# Side-chain swaps in a nanobody against urease subunit gamma

The surface of urease subunit gamma covered by this nanobody is mostly helical, with nonpolar side chains lying among charged ones. All structures and outcomes here are model predictions, and none comes from an experiment.

Target sequence: MELTPREKDKLLLFTAALVAERRLARGLKLNYPESVALISAFIMEGARDGKSVASLMEEGRHVLTREQVMEGVPEMIPDIQVEATFPDGSKLVTVHNPII

Starting nanobody: QVQLQESGGGLVQPGGSLRLSCAASGRSSVLYVDGWFRQAPGKGREFVASIGNLLGSTDYTDSVKGRFTISRDNAKNTMYLQMNNLKPEDTATYYCARGDGGRPQSLAEGYDHWGQGTQVTVSS

The predicted pose of the binder on its target:
Amino acid sequence: MELTPREKDKLLLFTAALVAERRLARGLKLNYPESVALISAFIMEGARDGKSVASLMEEGRHVLTREQVMEGVPEMIPDIQVEATFPDGSKLVTVHNPII
Amino acid sequence: QVQLQESGGGLVQPGGSLRLSCAASGRSSVLYVDGWFRQAPGKGREFVASIGNLLGSTDYTDSVKGRFTISRDNAKNTMYLQMNNLKPEDTATYYCARGDGGRPQSLAEGYDHWGQGTQVTVSS
């Protein structure tokens, strides 16, 4: 199967997000890469579902709480920027301060 | 608040199959996990299976692996438990539940909302 570099990056992100989702379900606090992957996957999946950019920017700040992540992780992530595929095309979504 | 309603229980012979449904309504958090628990008479609630809402990651108790499959339909806000090769020891009241994560979800304490339960009876 031949995938572009961008398609490969998205598959790796999705895989990391699956690991993060399972770890959170085990009661583990997420580290930095796990937190980024899970929030980014939320943005990408919401775009495919047809949510607006405005909705994703707001909801993306409510995916993870400080109690769900390791100490220091919220401050390591001032924003998350994801190019996401919407039904009407690709758009850039930026979520500021995603872990309040 | 979230309201959960199970359906699909019934009486079945050993080796048979049933599909349980759990319809959810009301407002949920952005990230949550749905689970199935069961309770036989005189026992506590036992974890059966769970599924995450975002990516569909699953977990099962050992005694049902390979026989039960949990799934979700996000558009209908409904989860399912397909139960194959049913055994008499699967007889119980089955409950669906929803929790927001960050606590172990193989334990009842990890869930904040519960359905009323549906009876599954496996006998000859």
């Amino acid at each position: 199967m031949e995938l572009t570099p961008r398609e490969k990056d998205k598959l790796l992100l999705f895989t990391a997000a699956l690991v993060a989702e399972r770890r959170l379900a085990r009661g583990l606090k997420l580290n930095y890469p796990e937190s980024v992957a899970l929030i980014s996957a939320f943005i990408m999946e919401g775009a495919r579902d047809g949510k607006s950019v405005a909705s994703l920017m707001e909801e993306g700040r409510h995916v993870l709480t400080r109690e769900q992540v390791m100490e220091g992780v919220p401050e390591m992530i001032p924003d998350i920027q994801v190019e996401a595929t919407f039904p009407d095309g690709s758009k850039l979504v930026t979520v500021h301060n995603p872990i309040i | 608040q979230v309201q959960l309603q199970e359906s699909g229980g019934g009486l079945v012979q050993p080796g048979g199959s049933l599909r349980l449904s759990c319809a959810a309504s009301g407002r949920s958090s952005v990230l949550y996990v749905d689970g199935w628990f069961r309770q036989a008479p005189g026992k506590g609630r036992e974890f059966v299976a769970s599924i995450g809402n975002l990516l569909g990651s699953t977990d099962y108790t050992d005694s049902v692996k390979g026989r039960f499959t949990i799934s979700r339909d996000n558009a209908k806000n409904t989860m399912y438990l397909q139960m194959n090769n049913l055994k008499p020891e699967d007889t119980a009241t089955y409950y669906c539940a929803r929790g927001d994560g960050g606590r172990p979800q193989s334990l009842a304490e990890g869930y904040d909302h519960w359905g009323q339960g549906t009876q599954v009876t496996v006998s000859s």

Numbering runs sequentially along each chain, without an antibody scheme. Among the binding loops, CDR1 initially meets target Phe42, His62 and Val63, CDR2 lies around target Glu21, and CDR3 reaches target Ala25 to Gly27 and Gln68. Every swap is made on the running best, initially the starting nanobody, and is carried forward only if the mutant improves on it.

## N53F and L55V

With N53F and L55V in CDR2, the target is predicted to be engaged far worse than by the running best. Binder Asn53 only grazes target Glu21, whereas Leu55 packs against target Phe14, Ala17, Leu18 and Glu21. The mutant has no reliable pose, and either added bulk or valine's shorter reach could be responsible.

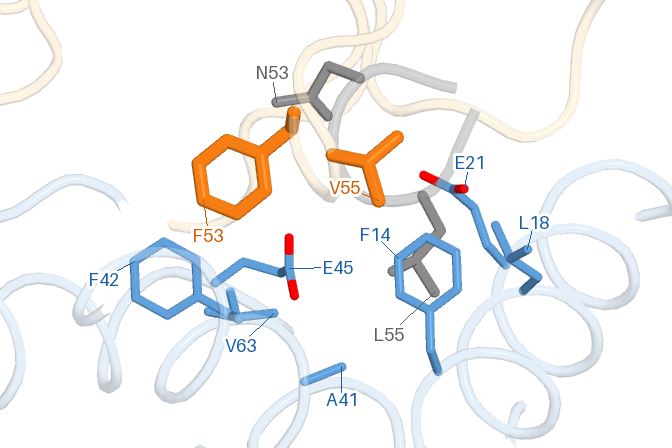
N53F and L55V near target Phe14, Leu18, Glu21 and Phe42, with old side chains gray, new ones orange and target residues blue. Only one of the repeated predictions is pictured each time, with dashes for its possible hydrogen bonds; the discussion ignores those that don't recur across predictions.

## L55Y and R103N

The verdict on L55Y with R103N is strongly destabilizing for predicted binding. Tyrosine replaces the well-packed CDR2 leucine, while asparagine replaces a CDR3 arginine that skims target Leu24, Ala25 and Gly27. The ring may fit poorly, but no dependable pose emerges and neither swap is isolated.

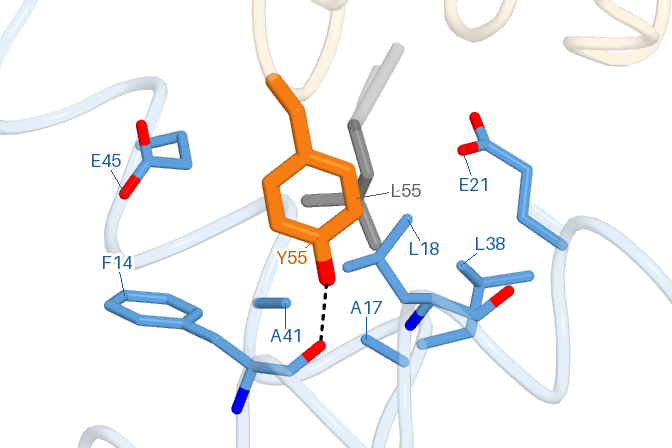
L55Y beside target Phe14, Ala17, Leu18 and Glu21.

## L31K and L54M

L31K with L54M merits a look because it impairs predicted binding. Binder Leu31 lies loosely by target Leu24, Leu38, Val63 and Leu64, and Leu54 packs against target Leu38 and Phe42. A charge and a flexible chain may suit these nonpolar surroundings less well, though the mutant's placement is uncertain.

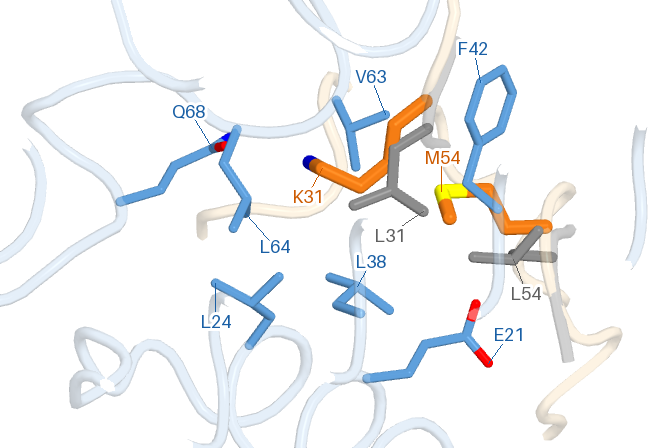
L31K and L54M near target Leu24, Leu38, Phe42 and Val63.

## G52K

With G52K in CDR2, modelled engagement falls far below that of the running best. The glycine sits just within reach of target Glu21. Lysine might pair with that acid, yet no convincing pose forms, suggesting too little room for a long side chain.

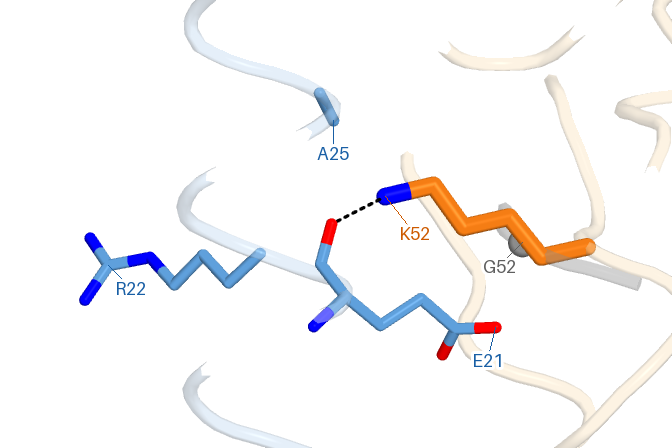
G52K near target Glu21, Arg22 and Ala25.

## V30I and L31I

For V30I with L31I, the computed verdict is stabilizing, and this mutant becomes the running best. In CDR1, Ile30 keeps target Phe42 and His62 and trades Val63 for Glu59, while Ile31 packs against Val63, which leucine only brushed. The branched pair may fill this patch better.

The pose also shifts. Binder Val33 gains target Leu24 and Ala25, and binder Leu54 trades Leu38 for Ala41. Binder Pro104 loses target Arg26, and Gln105 loses its backbone hydrogen bond to target Ala25.

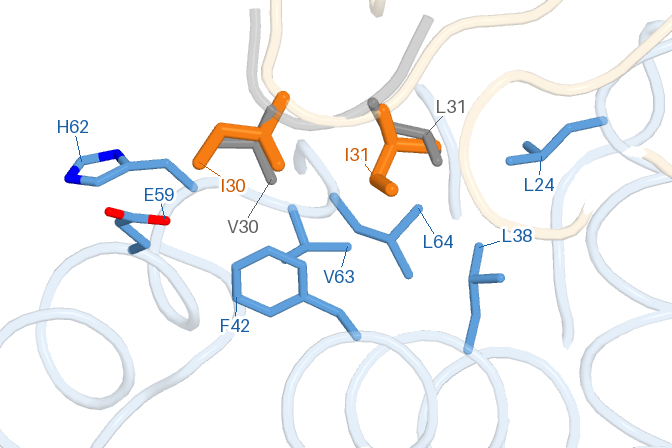
V30I and L31I against target Phe42, Glu59, His62 and Val63.

## L54F

L54F deserves attention because it improves predicted binding, and it is carried forward. Phenylalanine retains the leucine's packing on target Ala41, Phe42 and Glu45 and its backbone hydrogen bond to Glu21, while also reaching Leu38. The broader ring probably covers this helix face more fully.

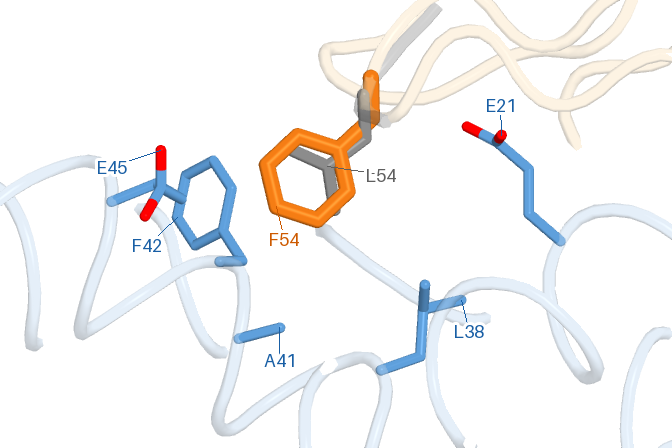
L54F against target Leu38, Ala41, Phe42 and Glu45.

## F54M and Y111N

With F54M and Y111N, predicted engagement is far poorer than in the running best, and no settled pose remains. The swaps remove the ring spanning target Leu38 to Glu45 and a CDR3 tyrosine that packs on target Ala25 and hydrogen-bonds to its backbone. Either loss could matter.

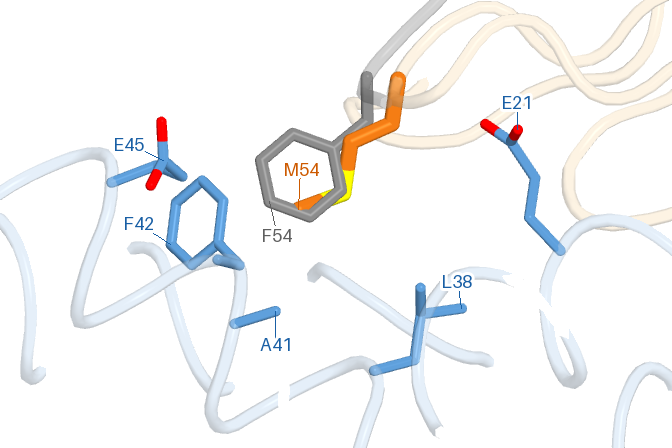
F54M near target Leu38, Ala41, Phe42 and Glu45.

## G52T, G101L and Q105A

G52T, G101L and Q105A are jointly stabilizing for predicted binding, and all enter the running best. Binder Thr52 packs on and hydrogen-bonds to target Glu21, its short hydroxyl-bearing chain apparently fitting where lysine did not. In CDR3, Leu101 adds packing on target Leu24 and Ala25, and its backbone bonds to Gln68 instead of Thr65. Binder Ala105 packs on target Ala25 and forms a backbone hydrogen bond with it, where glutamine had no steady contact.

As the pose shifts, binder Gly102 bonds to the backbone of target Leu24, and binder Leu55 and Pro104 regain Phe14 and Arg26, respectively. Binder Val33 loses its packing and Phe54 its bond to Glu21. No single swap can be credited.

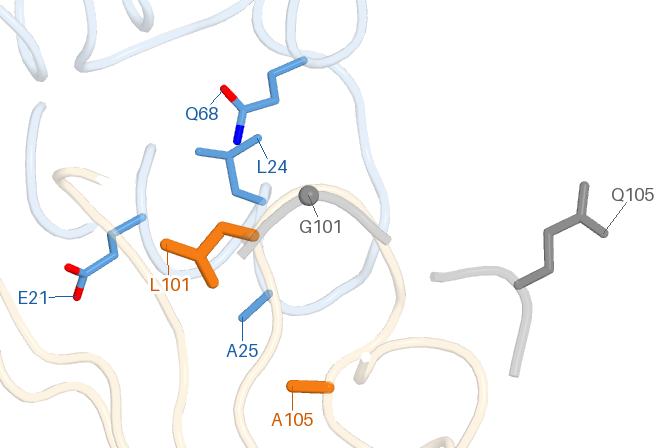
G101L and Q105A near target Leu24, Ala25 and Gln68, with the old binder laid onto the new pose.

## S28T and A105Q

S28T with A105Q is of interest because it weakens predicted binding. Neither residue at CDR1 position 28 contacts the target steadily, and binder Gln105 keeps alanine's packing and backbone bond with target Ala25. The contacts do not explain the decline.

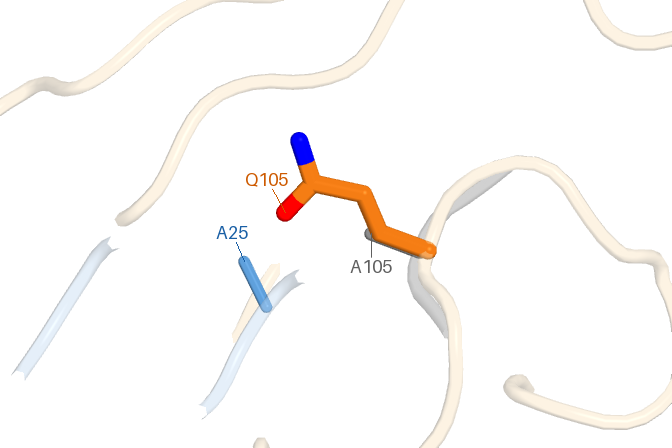
A105Q beside target Ala25.

## S57T, L101W and R103Y

With S57T, L101W and R103Y, the target is predicted to be held far less well than by the running best. Binder Ser57 hydrogen-bonds to target Glu21, Leu101 fits against target Leu24 and Ala25, and Arg103 makes only glancing contact. Crowding is plausible, especially from tryptophan, but there is no reliable pose to inspect.

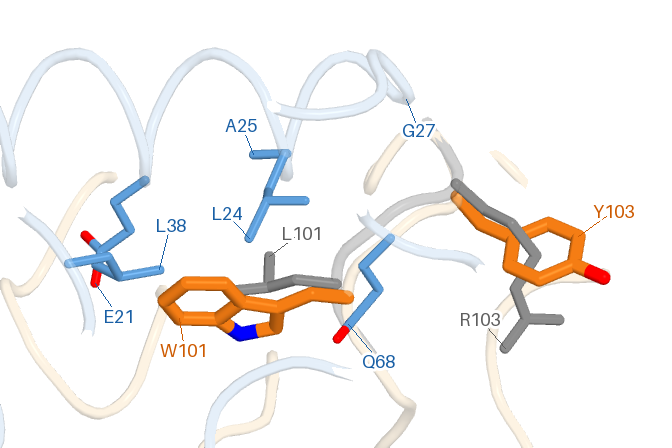
L101W and R103Y near target Leu24, Ala25, Gly27 and Gln68.

## L55R

The computed verdict on L55R is strongly destabilizing. Arginine retains the leucine's contacts with target Phe14, Ala17, Leu18 and Glu21. That glutamate regains a backbone hydrogen bond from binder Phe54 but loses its bond to Ser57. Placing a charge on this largely nonpolar patch probably carries a cost.

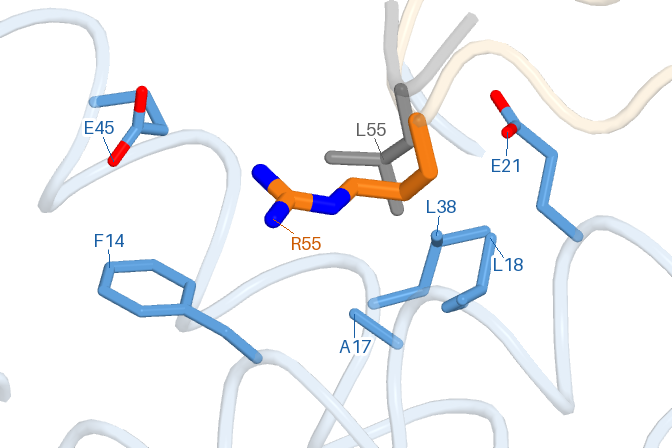
L55R against target Phe14, Ala17, Leu18 and Glu21.

## P104R

P104R merits a look because it leaves predicted binding about the same. The CDR3 proline packs on target Arg26 and Gly27, whereas arginine only skims them and Ala25. That packing appears dispensable, though the swap is not kept.

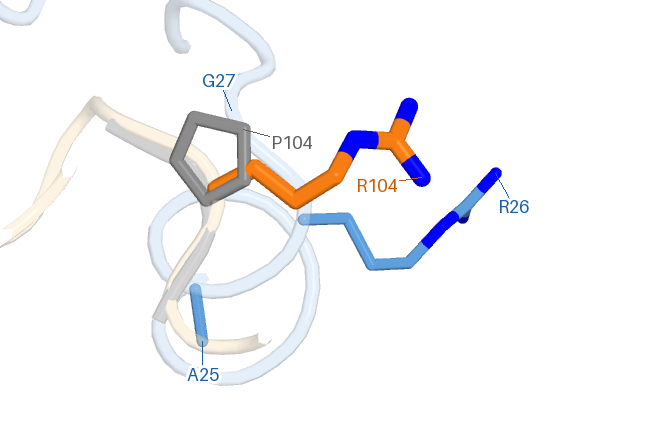
P104R near target Ala25, Arg26 and Gly27.

## S29P

With S29P, modelled engagement is about as good as in the running best. Neither residue contacts the target steadily, and CDR1 seems to tolerate the stiffer backbone. Serine stays.

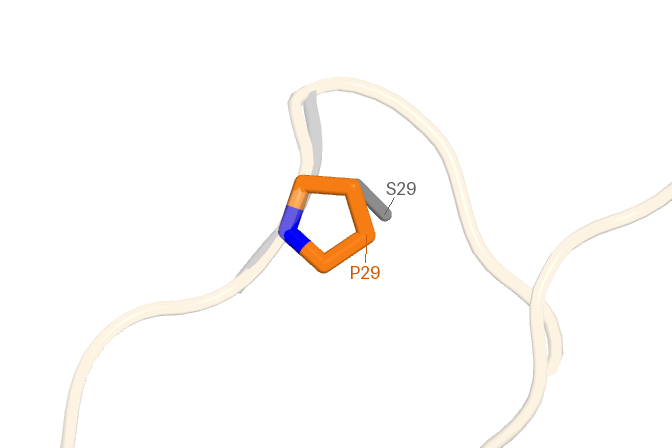
S29P, with no target residue close enough to be drawn.

## I31S and F54Y

I31S with F54Y proves strongly destabilizing for predicted binding, leaving no trustworthy pose. Serine removes the nonpolar bulk that meets target Val63, and tyrosine adds a hydroxyl to the ring packed against target Leu38, Ala41 and Phe42. Either added polarity may be unfavorable.

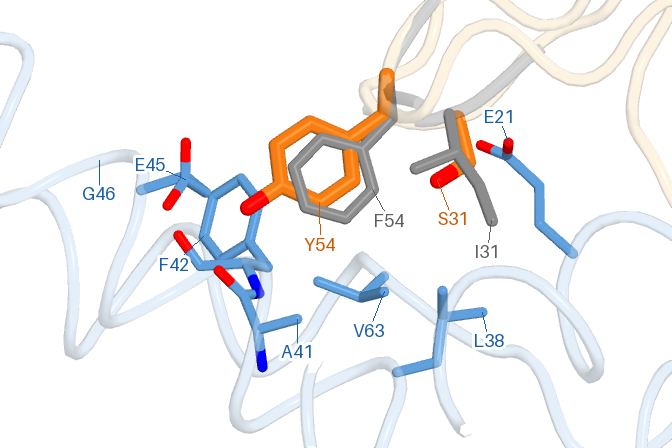
I31S and F54Y near target Leu38, Ala41, Phe42 and Val63.

## S57K

S57K deserves attention because it sharply impairs predicted binding. The CDR2 serine's hydrogen bond to target Glu21 disappears, and lysine lies against target Arg22 instead. The lost bond and repulsion between positive charges probably both contribute.

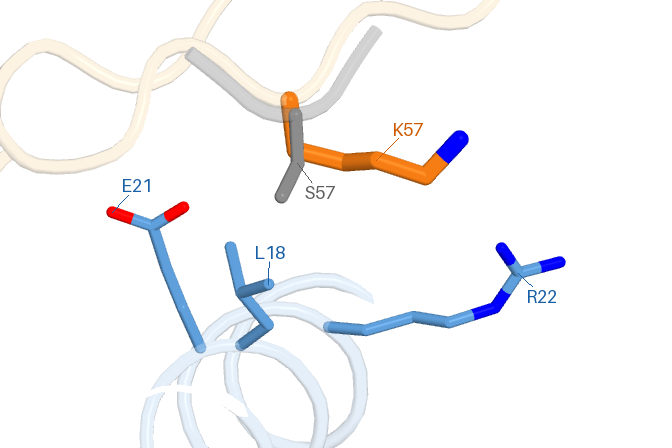
S57K near target Leu18, Glu21 and Arg22.

## I30Q, T52N and R103Y

With I30Q, T52N and R103Y, predicted engagement is far below that of the running best. Binder Gln30 loses target Val63, and Asn52 still touches target Glu21 but no longer hydrogen-bonds to it. Binder Tyr103 remains peripheral, while Ala105 loses its packing on target Ala25. The missing Glu21 bond is a plausible cause, although it is not tested alone.

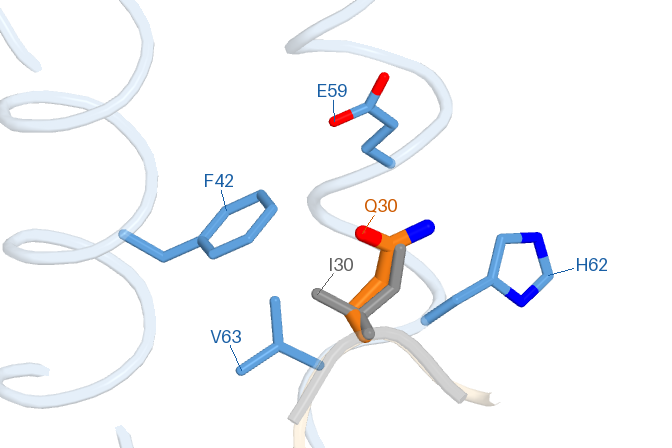
I30Q beside target Phe42, Glu59, His62 and Val63.

## I30K

The verdict on I30K is neutral for predicted binding, so isoleucine stays. Lysine loses target Val63 but keeps Phe42, Glu59 and His62, perhaps packing through its hydrocarbon stem. This suggests that the same lost contact does not by itself explain the preceding mutant.

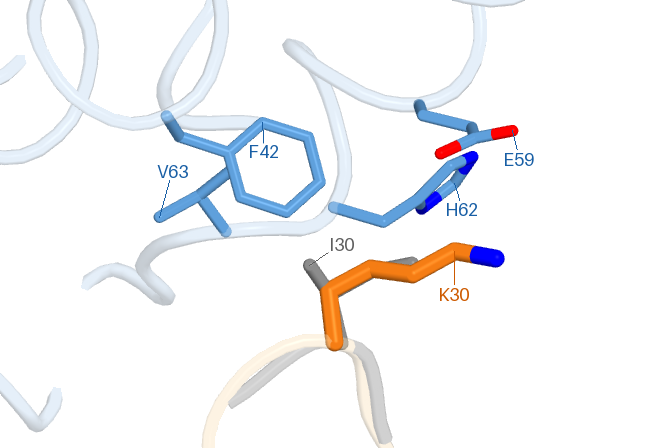
I30K beside target Phe42, Glu59, His62 and Val63.

## L55E

L55E is of interest because it greatly weakens predicted binding, with no dependable pose. Glutamate replaces leucine on the nonpolar patch of target Phe14, Ala17 and Leu18, close to acidic Glu21. Since arginine also fares badly, charge of either sign appears unsuitable here.

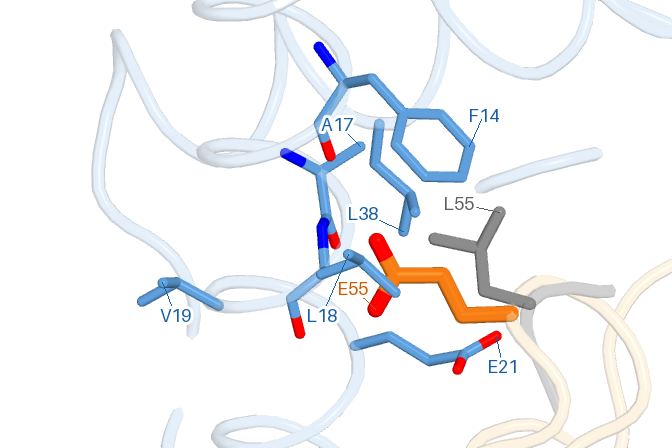
L55E near target Phe14, Leu18 and Glu21, with the mutant laid onto the earlier design's pose.

## The final design and the target's preferences

The best design overall carries V30I, L31I, G52T, L54F, G101L and Q105A. Its modelled interface is confident, and its predicted binding is far better than that of the start.

Final nanobody: QVQLQESGGGLVQPGGSLRLSCAASGRSSIIYVDGWFRQAPGKGREFVASITNFLGSTDYTDSVKGRFTISRDNAKNTMYLQMNNLKPEDTATYYCARGDLGRPASLAEGYDHWGQGTQVTVSS

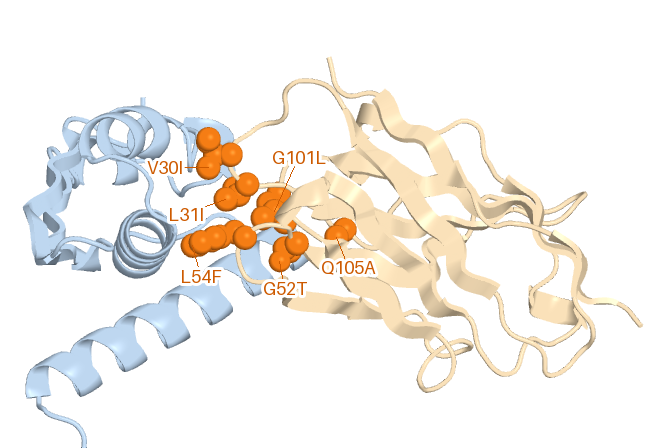
The final complex, with the target pale blue, the binder pale orange and side chains that differ from the start as orange spheres.

The predictions favor nonpolar packing around a hydrogen-bonded target Glu21. In CDR2, that means Leu55 on target Phe14, Ala17 and Leu18, Phe54 across target Leu38 to Glu45, and the small hydroxyl side chains of Thr52 and Ser57 at Glu21. With support only from combined swaps, they also favor binder Ile31 on target Val63, Leu101 on target Leu24 and Ala25, and a small Ala105, with CDR3 bonding to the target backbone.

Binder position 30 accepts isoleucine or lysine, and positions 29 and 104 tolerate the swaps tried. The predictions argue most clearly against charge at binder position 55 and lysine at 52 or 57, and more tentatively against polar replacements at 31 and 54 or a bulky ring at 101.